# Editing a nanobody against ribosomal protein uS9

The starting design is a nanobody (VHH) modelled against helices and nearby loops of small ribosomal subunit protein uS9 from Borreliella afzelii.

Target: MKKSNFSNVNLSMGTGRRKSSVARVYIREGSGNIKVNNRDFDSYIQLENLRTMALSPLVLTNTLGKYDLYINVYGGGISGQSGAIRHGISRALFELDESNKMILRSNGFLTRDSRKVERKKFGQKKARKSFQFSKR

Starting binder: QLQLVESGGGLVQAGGSLRLSCTASGSYLGMGWFRQGPGKEREFVASIRFVGGSTYYADSVKGRFTISRDNAKNTLYLQMNSLKSEDTAVYYCAAEGLSPGGSLYIHWGKGTRVTVSS

Co-folded model of the target and the binder:
Amino acid sequence: MKKSNFSNVNLSMGTGRRKSSVARVYIREGSGNIKVNNRDFDSYIQLENLRTMALSPLVLTNTLGKYDLYINVYGGGISGQSGAIRHGISRALFELDESNKMILRSNGFLTRDSRKVERKKFGQKKARKSFQFSKR
Amino acid sequence: QLQLVESGGGLVQAGGSLRLSCTASGSYLGMGWFRQGPGKEREFVASIRFVGGSTYYADSVKGRFTISRDNAKNTLYLQMNSLKSEDTAVYYCAAEGLSPGGSLYIHWGKGTRVTVSS
């Protein structure tokens, strides 16, 4: 009997863009696994501030951990790809459940428009004791 | 506002075990446990990062405590074994959240009391 056979069904899809980066995001039934170009999310995006940026639509819609995400991304550098991933996740979440629209729109996640990035709030601090919520 | 609801505290003999639970109503980047003993500052106990599942422990609890999460129930657990009187404290569930605009914040539970009698 195959495990996760059910997880091969896409519940929604979204395409995101940032500069020359393009991300295709597929949402499937699951338990919060995220793959980017067939690698674990944390292995692909190693900077904590970029991880938080890419995951922010899932956190703000209260859906992190509820679905598996499969993401193909190409073009640009890791910063642009992380933005494309955020945009693609946001569009997939909107398709999945339109009740997500207000929180996604109010954060500018449904547009590809460039805005100032909040870098300092996601910077690393080595050996901090809290969660080290921004570790790495 | 989102809530964190802890349970599982109580009175236990030294050497005994307890399991703490914390149910969250929302999504967080990670969750963990802190504790505050009598007359002491609040200190880190354990945490788990939701993406990737990395766990972290304070040296004082390594090998005795185990943190885990049930994604389906949005519930965080702390299995506490081989309890010592020094583990007596109020245990707080904590979650790292993200506000609109990208600011990180920590949401704290109200705490659950653990008393380890010798």
């Amino acid at each position: 009997m195959k495990k996760s056979n059910f997880s091969n069904v896409n519940l929604s899809m979204g395409t995101g863009r940032r500069k020359s980066s393009v991300a295709r995001v597929y949402i499937r039934e699951g338990s919060g696994n995220i793959k980017v170009n067939n690698r674990d999310f944390d292995s692909y995006i190693q900077l904590e501030n970029l991880r938080t940026m890419a995951l922010s639509p899932l956190v703000l819609t209260n859906t992190l951990g509820k679905y598996d995400l499969y993401i193909n991304v190409y073009g640009g550098g890791i910063s642009g790809q992380s933005g494309a991933i955020r945009h693609g996740i946001s569009r997939a979440l909107f398709e999945l459940d339109e009740s997500n629209k207000m929180i996604l729109r109010s954060n500018g996640f449904l547009t590809r428009d460039s805005r100032k990035v909040e870098r300092k709030k996601f910077g690393q601090k080595k050996a901090r004791k809290s969660f080290q919520f921004s570790k790495r | 506002q989102l809530q964190l609801v802890e349970s599982g505290g109580g009175l236990v003999q030294a050497g005994g075990s307890l399991r703490l639970s914390c149910t969250a109503s929302g999504s967080y980047l990670g969750m963990g446990w802190f504790r505050q003993g009598p007359g002491k500052e609040r200190e880190f106990v354990a945490s788990i990062r939701f993406v990737g599942g990395s766990t972290y422990y304070a040296d004082s609890v390594k090998g005795r405590f185990t943190i885990s999460r049930d994604n389906a129930k949005n519930t965080l657990y702390l299995q506490m074994n081989s309890l010592k009187s020094e583990d007596t404290a109020v245990y707080y569930c904590a979650a790292e959240g993200l506000s609109p605009g990208g600011s990180l914040y920590i949401h704290w539970g109200k705490g659950t009391r653990v008393t380890v009698s010798s």

Residues are numbered sequentially along each chain, not by an antibody scheme. Binder L29, V51 and L98 cover a largely nonpolar patch that includes target F41, L55 and V59. Binder S27 hydrogen-bonds to the target backbone from N62 to L64, and binder R49 forms salt bridges with target D42 and E48. Binder S47 and E96 rest against target F131.

All structures and binding changes here are computational predictions, not laboratory observations. Each mutant is compared with the parent sequence, the best design up to that point.

## Mutant 1

Keep, cut or indifferent: R to E at position 49, P to L at 100 and G to N at 102?

Result: Cut; predicted binding is far worse. The binder can no longer be placed reliably, so its new contacts are unknown. A glutamate replacing R49 would face acidic target D42 and E48, turning attraction into repulsion. That is a plausible cause, though the other edits may contribute.

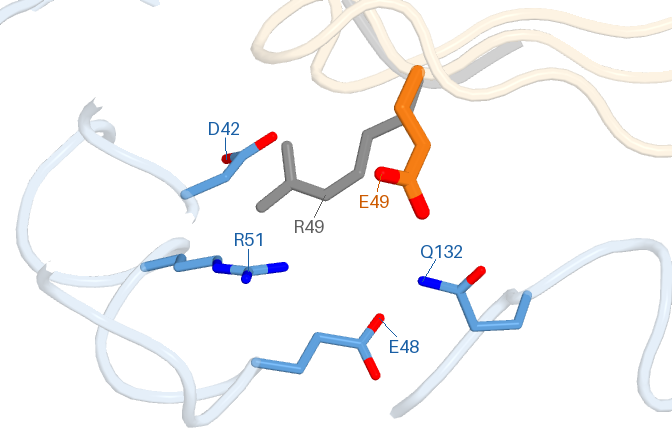
R to E at binder position 49, with the old side chain gray, the new one orange, and target D42, E48, R51 and Q132 blue. In every panel, a dashed line is a polar contact in that particular model; the text counts only contacts that most of the models share.

## Mutant 2

Does L to Y at position 98 weaken the predicted interaction?

Result: No, the modelled interaction is essentially unaffected, and the parent sequence stays. Tyrosine keeps leucine's contacts with target T52, S56, V59 and F122, reaches L60 and hydrogen-bonds to the T52 backbone. Meanwhile, binder S27 loses its contact with target V59 and hydrogen bonds to the N62 and T63 backbone. The gains and losses may cancel.

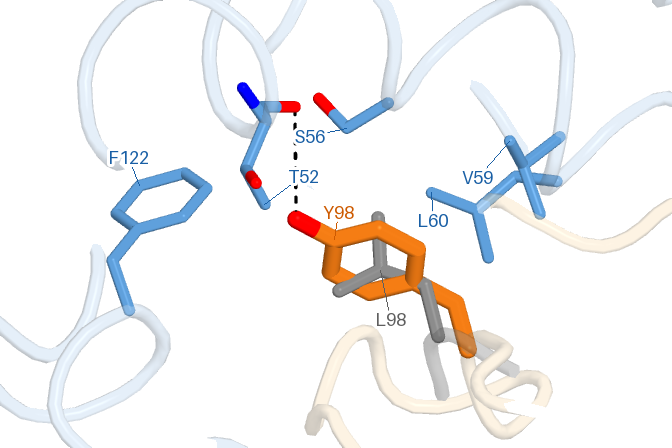
L to Y at binder position 98, with target T52, S56, V59, L60 and F122.

## Mutant 3

What do S to I at position 27, S to W at 99 and L to E at 104 do to binding?

Result: They greatly weaken predicted binding and are dropped. No dependable arrangement emerges. Isoleucine lacks the hydroxyl that S27 offers the target backbone, tryptophan adds bulk near target L60, and glutamate puts a charge where L104 meets target F122. Any of these could be responsible.

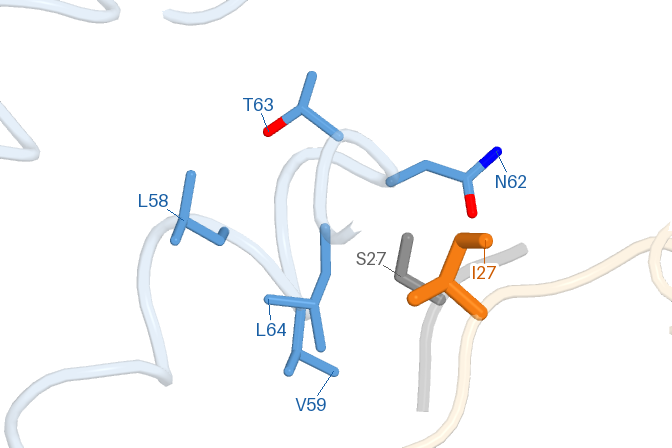
S to I at binder position 27, with target L58, V59, N62, T63 and L64.

## Mutant 4

A colleague expects poorer binding from E to I at position 96, G to H at 101 and G to M at 102. Do the predictions agree?

Result: Yes, computed binding is much poorer, and the edits are discarded. In the parent sequence, E96 lies against target F131 and the G101 backbone hydrogen-bonds to target N107. Replacing adjacent glycines may restrict the loop's shape, but the mutant's placement is too uncertain to confirm this or single out an edit.

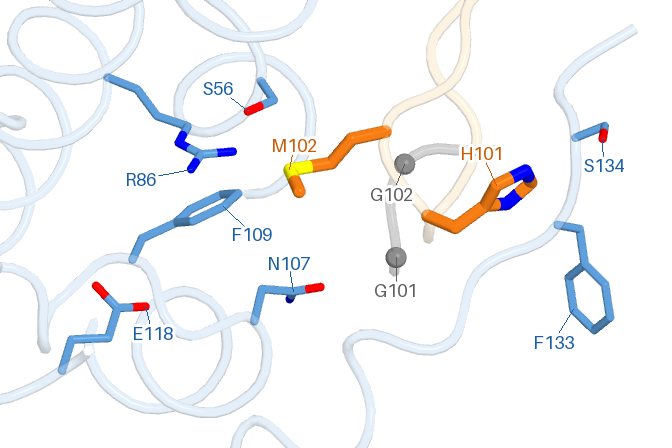
G to H at binder position 101 and G to M at 102, with target residues including N107 and F109.

## Mutant 5

How does L to T at position 104 alter recognition of the target?

Result: Predicted recognition is about the same, so L104 stays. Leucine touches target F122, whereas the smaller, polar threonine meets target K126 and hydrogen-bonds to its backbone. The binder shifts: among other changes, its R49 reaches target F133 and S134 while its E96 leaves target F131. This looks like an even trade.

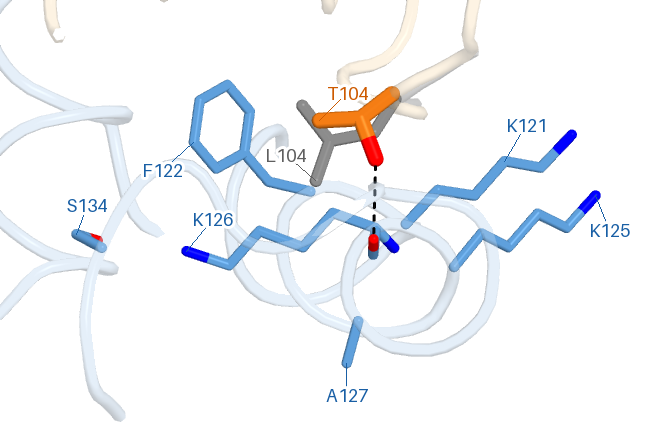
L to T at binder position 104, with target residues including F122 and K126.

## Mutant 6

What is your call on V to I at position 51: keep, cut or indifferent?

Result: Cut; modelled binding worsens sharply. Valine sits against target F41 and L55, but with isoleucine the binder finds no convincing position. Both side chains are nonpolar and branched, and they differ by one carbon, so the likely lesson is that space here is tight.

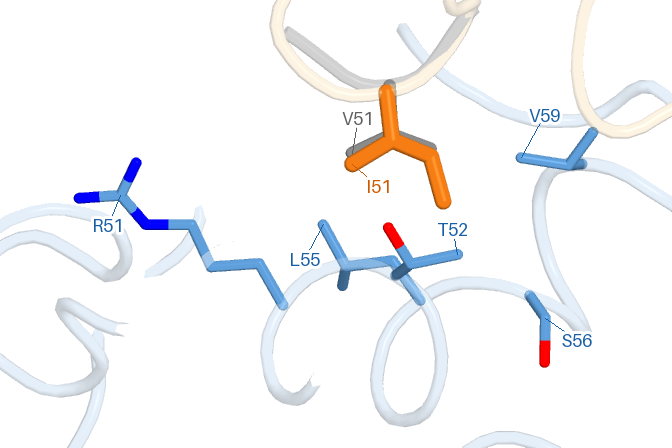
V to I at binder position 51, with the old binder overlaid on the new pose, and target R51, T52, L55, S56 and V59.

## Mutant 7

Do S to L at position 27, L to S at 98 and I to Y at 106 weaken the modelled interaction?

Result: Yes, the predicted interaction is far weaker, and none is kept. How the mutant sits is unresolved. Leucine cannot make the side-chain hydrogen bonds of S27, and serine would cover less of target T52, S56 and V59 than L98 does. Binder I106 has no consistent contact to lose, but its edit cannot be cleared either.

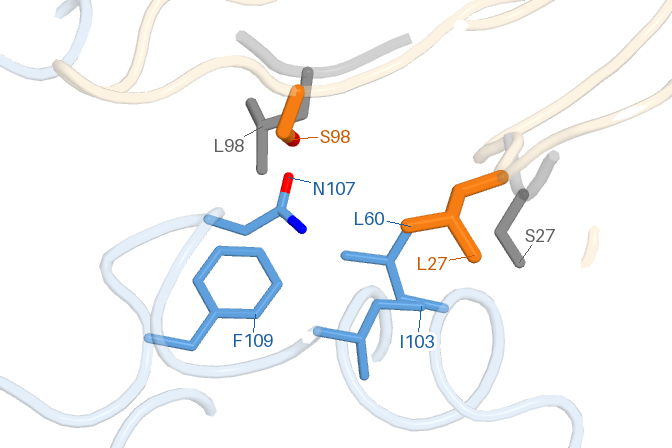
S to L at binder position 27 and L to S at 98, with the old binder overlaid on the new pose, and target L60, I103, N107 and F109.

## Mutant 8

What happens to binding with E to L at position 96, L to V at 104 and I to F at 106?

Result: Computed binding falls steeply, and the parent sequence stands. The edits may disturb the fit of binder E96 against target F131 and binder L104 against target F122. Without a trustworthy structure, however, the contacts do not explain the loss.

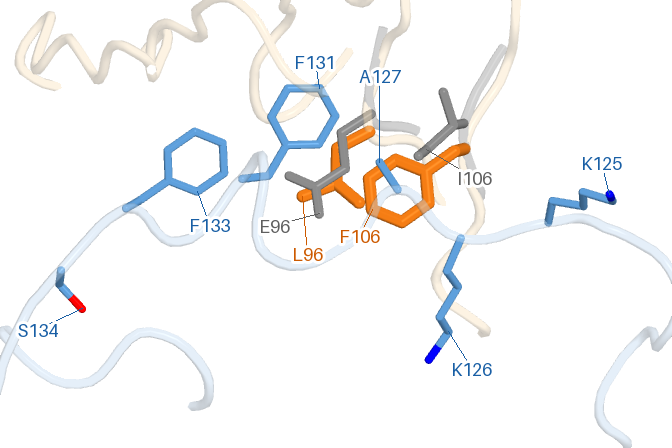
E to L at binder position 96 and I to F at 106, with target residues including K126, F131 and F133.

## Mutant 9

Is it true, as a colleague thinks, that R to K at position 49, V to S at 51 and P to L at 100 lower predicted binding?

Result: No, predicted binding is comparable, and the edits are not carried forward. Lysine keeps the salt bridge to target E48 but loses the one to D42. Serine hydrogen-bonds to that aspartate and still touches target F41, though no longer L55. Leucine reaches target I103. The binder shifts, and its new contacts seem to offset those lost.

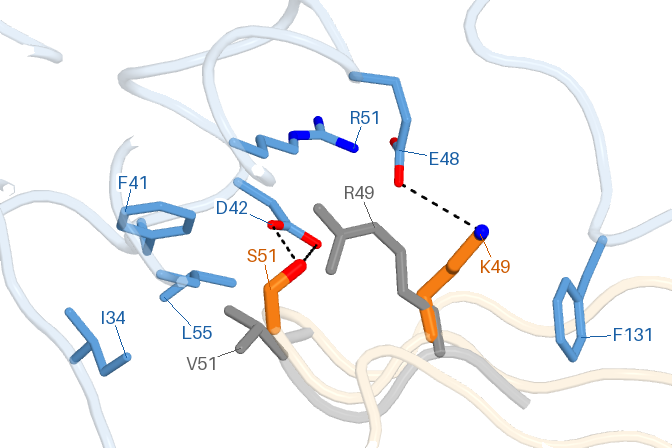
R to K at binder position 49 and V to S at 51, with target residues including F41, D42, E48 and L55.

## Mutant 10

How do R to K at position 49, V to I at 51 and G to L at 102 alter recognition?

Result: Predicted recognition becomes far worse, and the set is dropped. No credible complex forms. Isoleucine at 51 is the leading suspect, perhaps crowding target F41 and L55, because it has the same effect alone in mutant 6. This result therefore says little about the other edits.

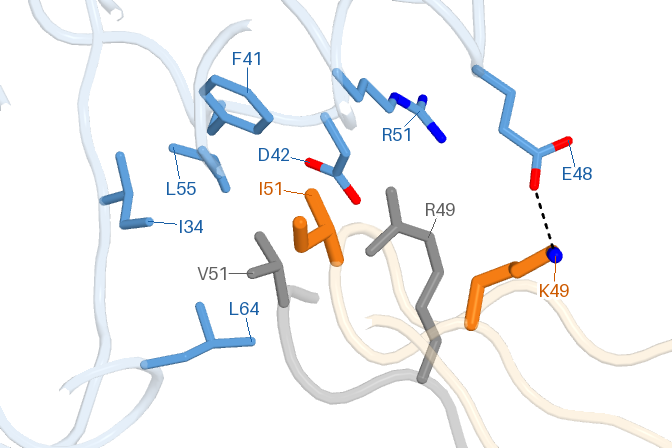
R to K at binder position 49 and V to I at 51, with target residues including F41, D42, E48 and L55.

## Mutant 11

Keep, cut or indifferent: F to W at position 50, S to N at 99 and G to L at 102?

Result: Keep; predicted binding improves, and this becomes the parent sequence. The binder shifts, and its W50 reaches target L64, whereas F50 has no lasting contact. Binder L102 lies against target F109 and F122, while glycine only grazes K121 and F122. Position 99 still just brushes target L60. Added nonpolar contact probably helps, but no single edit can claim the gain.

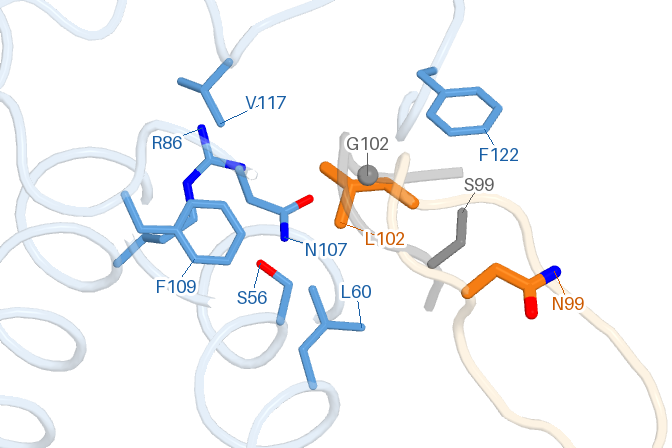
S to N at binder position 99 and G to L at 102, with target residues including L60, F109 and F122.

## Mutant 12

Do G to A at position 30, N to S at 99 and L to G at 102 weaken the predicted interaction?

Result: No, the computed interaction holds about level, and the parent sequence is retained. Glycine gives up leucine's packing against target F109 and F122, while position 99 remains marginal. In possible compensation, binder A30 and A94 settle against target F131, binder L29 against target L55, and binder W50 against target G32.

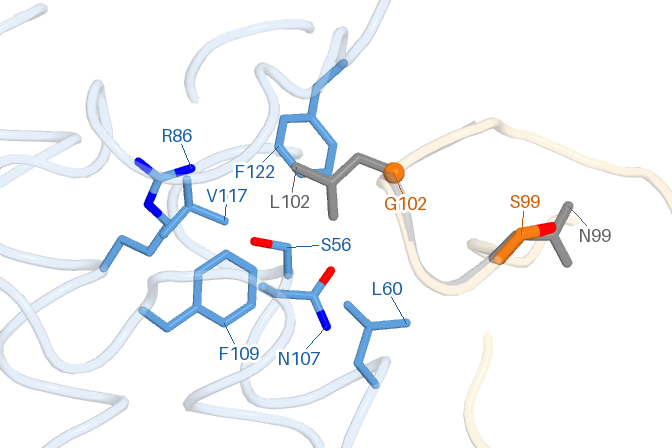
N to S at binder position 99 and L to G at 102, with target residues including L60, F109 and F122.

## Mutant 13

What does P to L at position 100 do to binding?

Result: It slightly strengthens predicted binding and joins the parent sequence. Proline only skims target L60, I103 and N107. Leucine makes fuller contact with that isoleucine, and binder L29 gains contact with target L55. A longer nonpolar side chain appears to suit this helix surface.

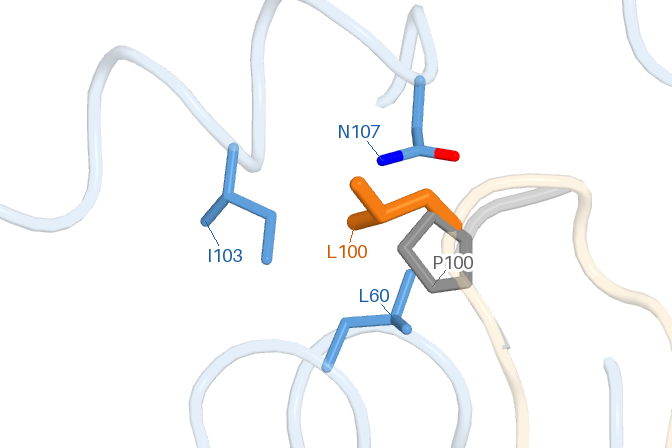
P to L at binder position 100, with target L60, I103 and N107.

## Mutant 14

A colleague expects G to A at position 30 to impair binding. Is that the prediction?

Result: No, modelled binding is slightly stronger, and the edit is kept. Glycine scarcely reaches target F133, whereas alanine rests against it. The added methyl group probably fills a small gap beside the aromatic side chain.

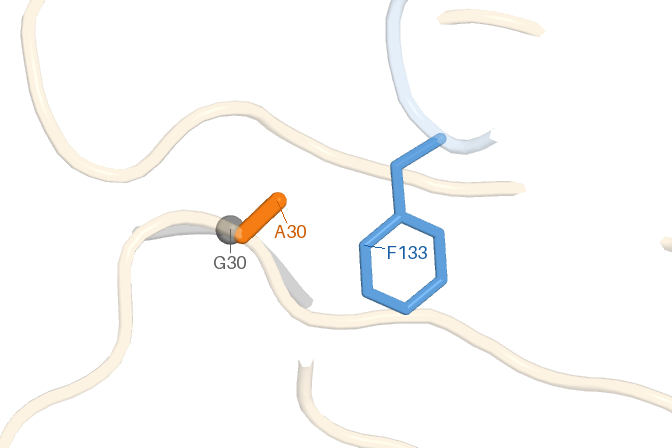
G to A at binder position 30, with target F133.

## What the target wants

The best design overall is mutant 14: QLQLVESGGGLVQAGGSLRLSCTASGSYLAMGWFRQGPGKEREFVASIRWVGGSTYYADSVKGRFTISRDNAKNTLYLQMNSLKSEDTAVYYCAAEGLNLGLSLYIHWGKGTRVTVSS

It carries A30, W50, N99, L100 and L102 as its edits. Its predicted binding is far better than that of the starting design, with moderate confidence in the modelled interface.

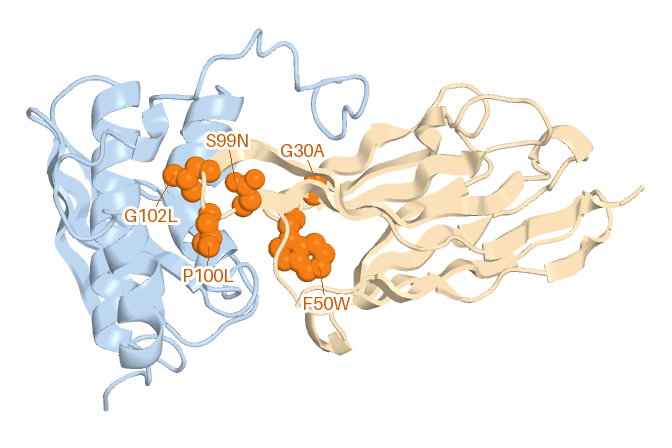
The whole final complex, with the target pale blue, the binder pale orange and side chains that differ from the start as orange spheres.

The predictions favor broad nonpolar coverage. Binder L29, V51 and L98 cover the target helix running through T52, L55 and V59. Around them, W50 meets target L64, L100 meets target I103, and L102 meets target L60 and F109. Binder A30, F34, A94, E96 and I106 gather around target F131 and F133. Of the retained edits, only alanine at 30 and leucine at 100 are tested alone, each giving a slight predicted gain.

The favored designs also keep their polar anchors: a small hydrogen-bonding side chain at binder position 27 for the target's N62 to L64 backbone, and a positive charge at 49 for target D42 and E48.

The clearest edit to avoid is isoleucine at binder position 51, where valine's size seems to fit. With less certainty, since these edits come in groups, the predictions also disfavor an acidic residue at 49, nonpolar replacements at 27 or 96, and loss of the glycine at 101.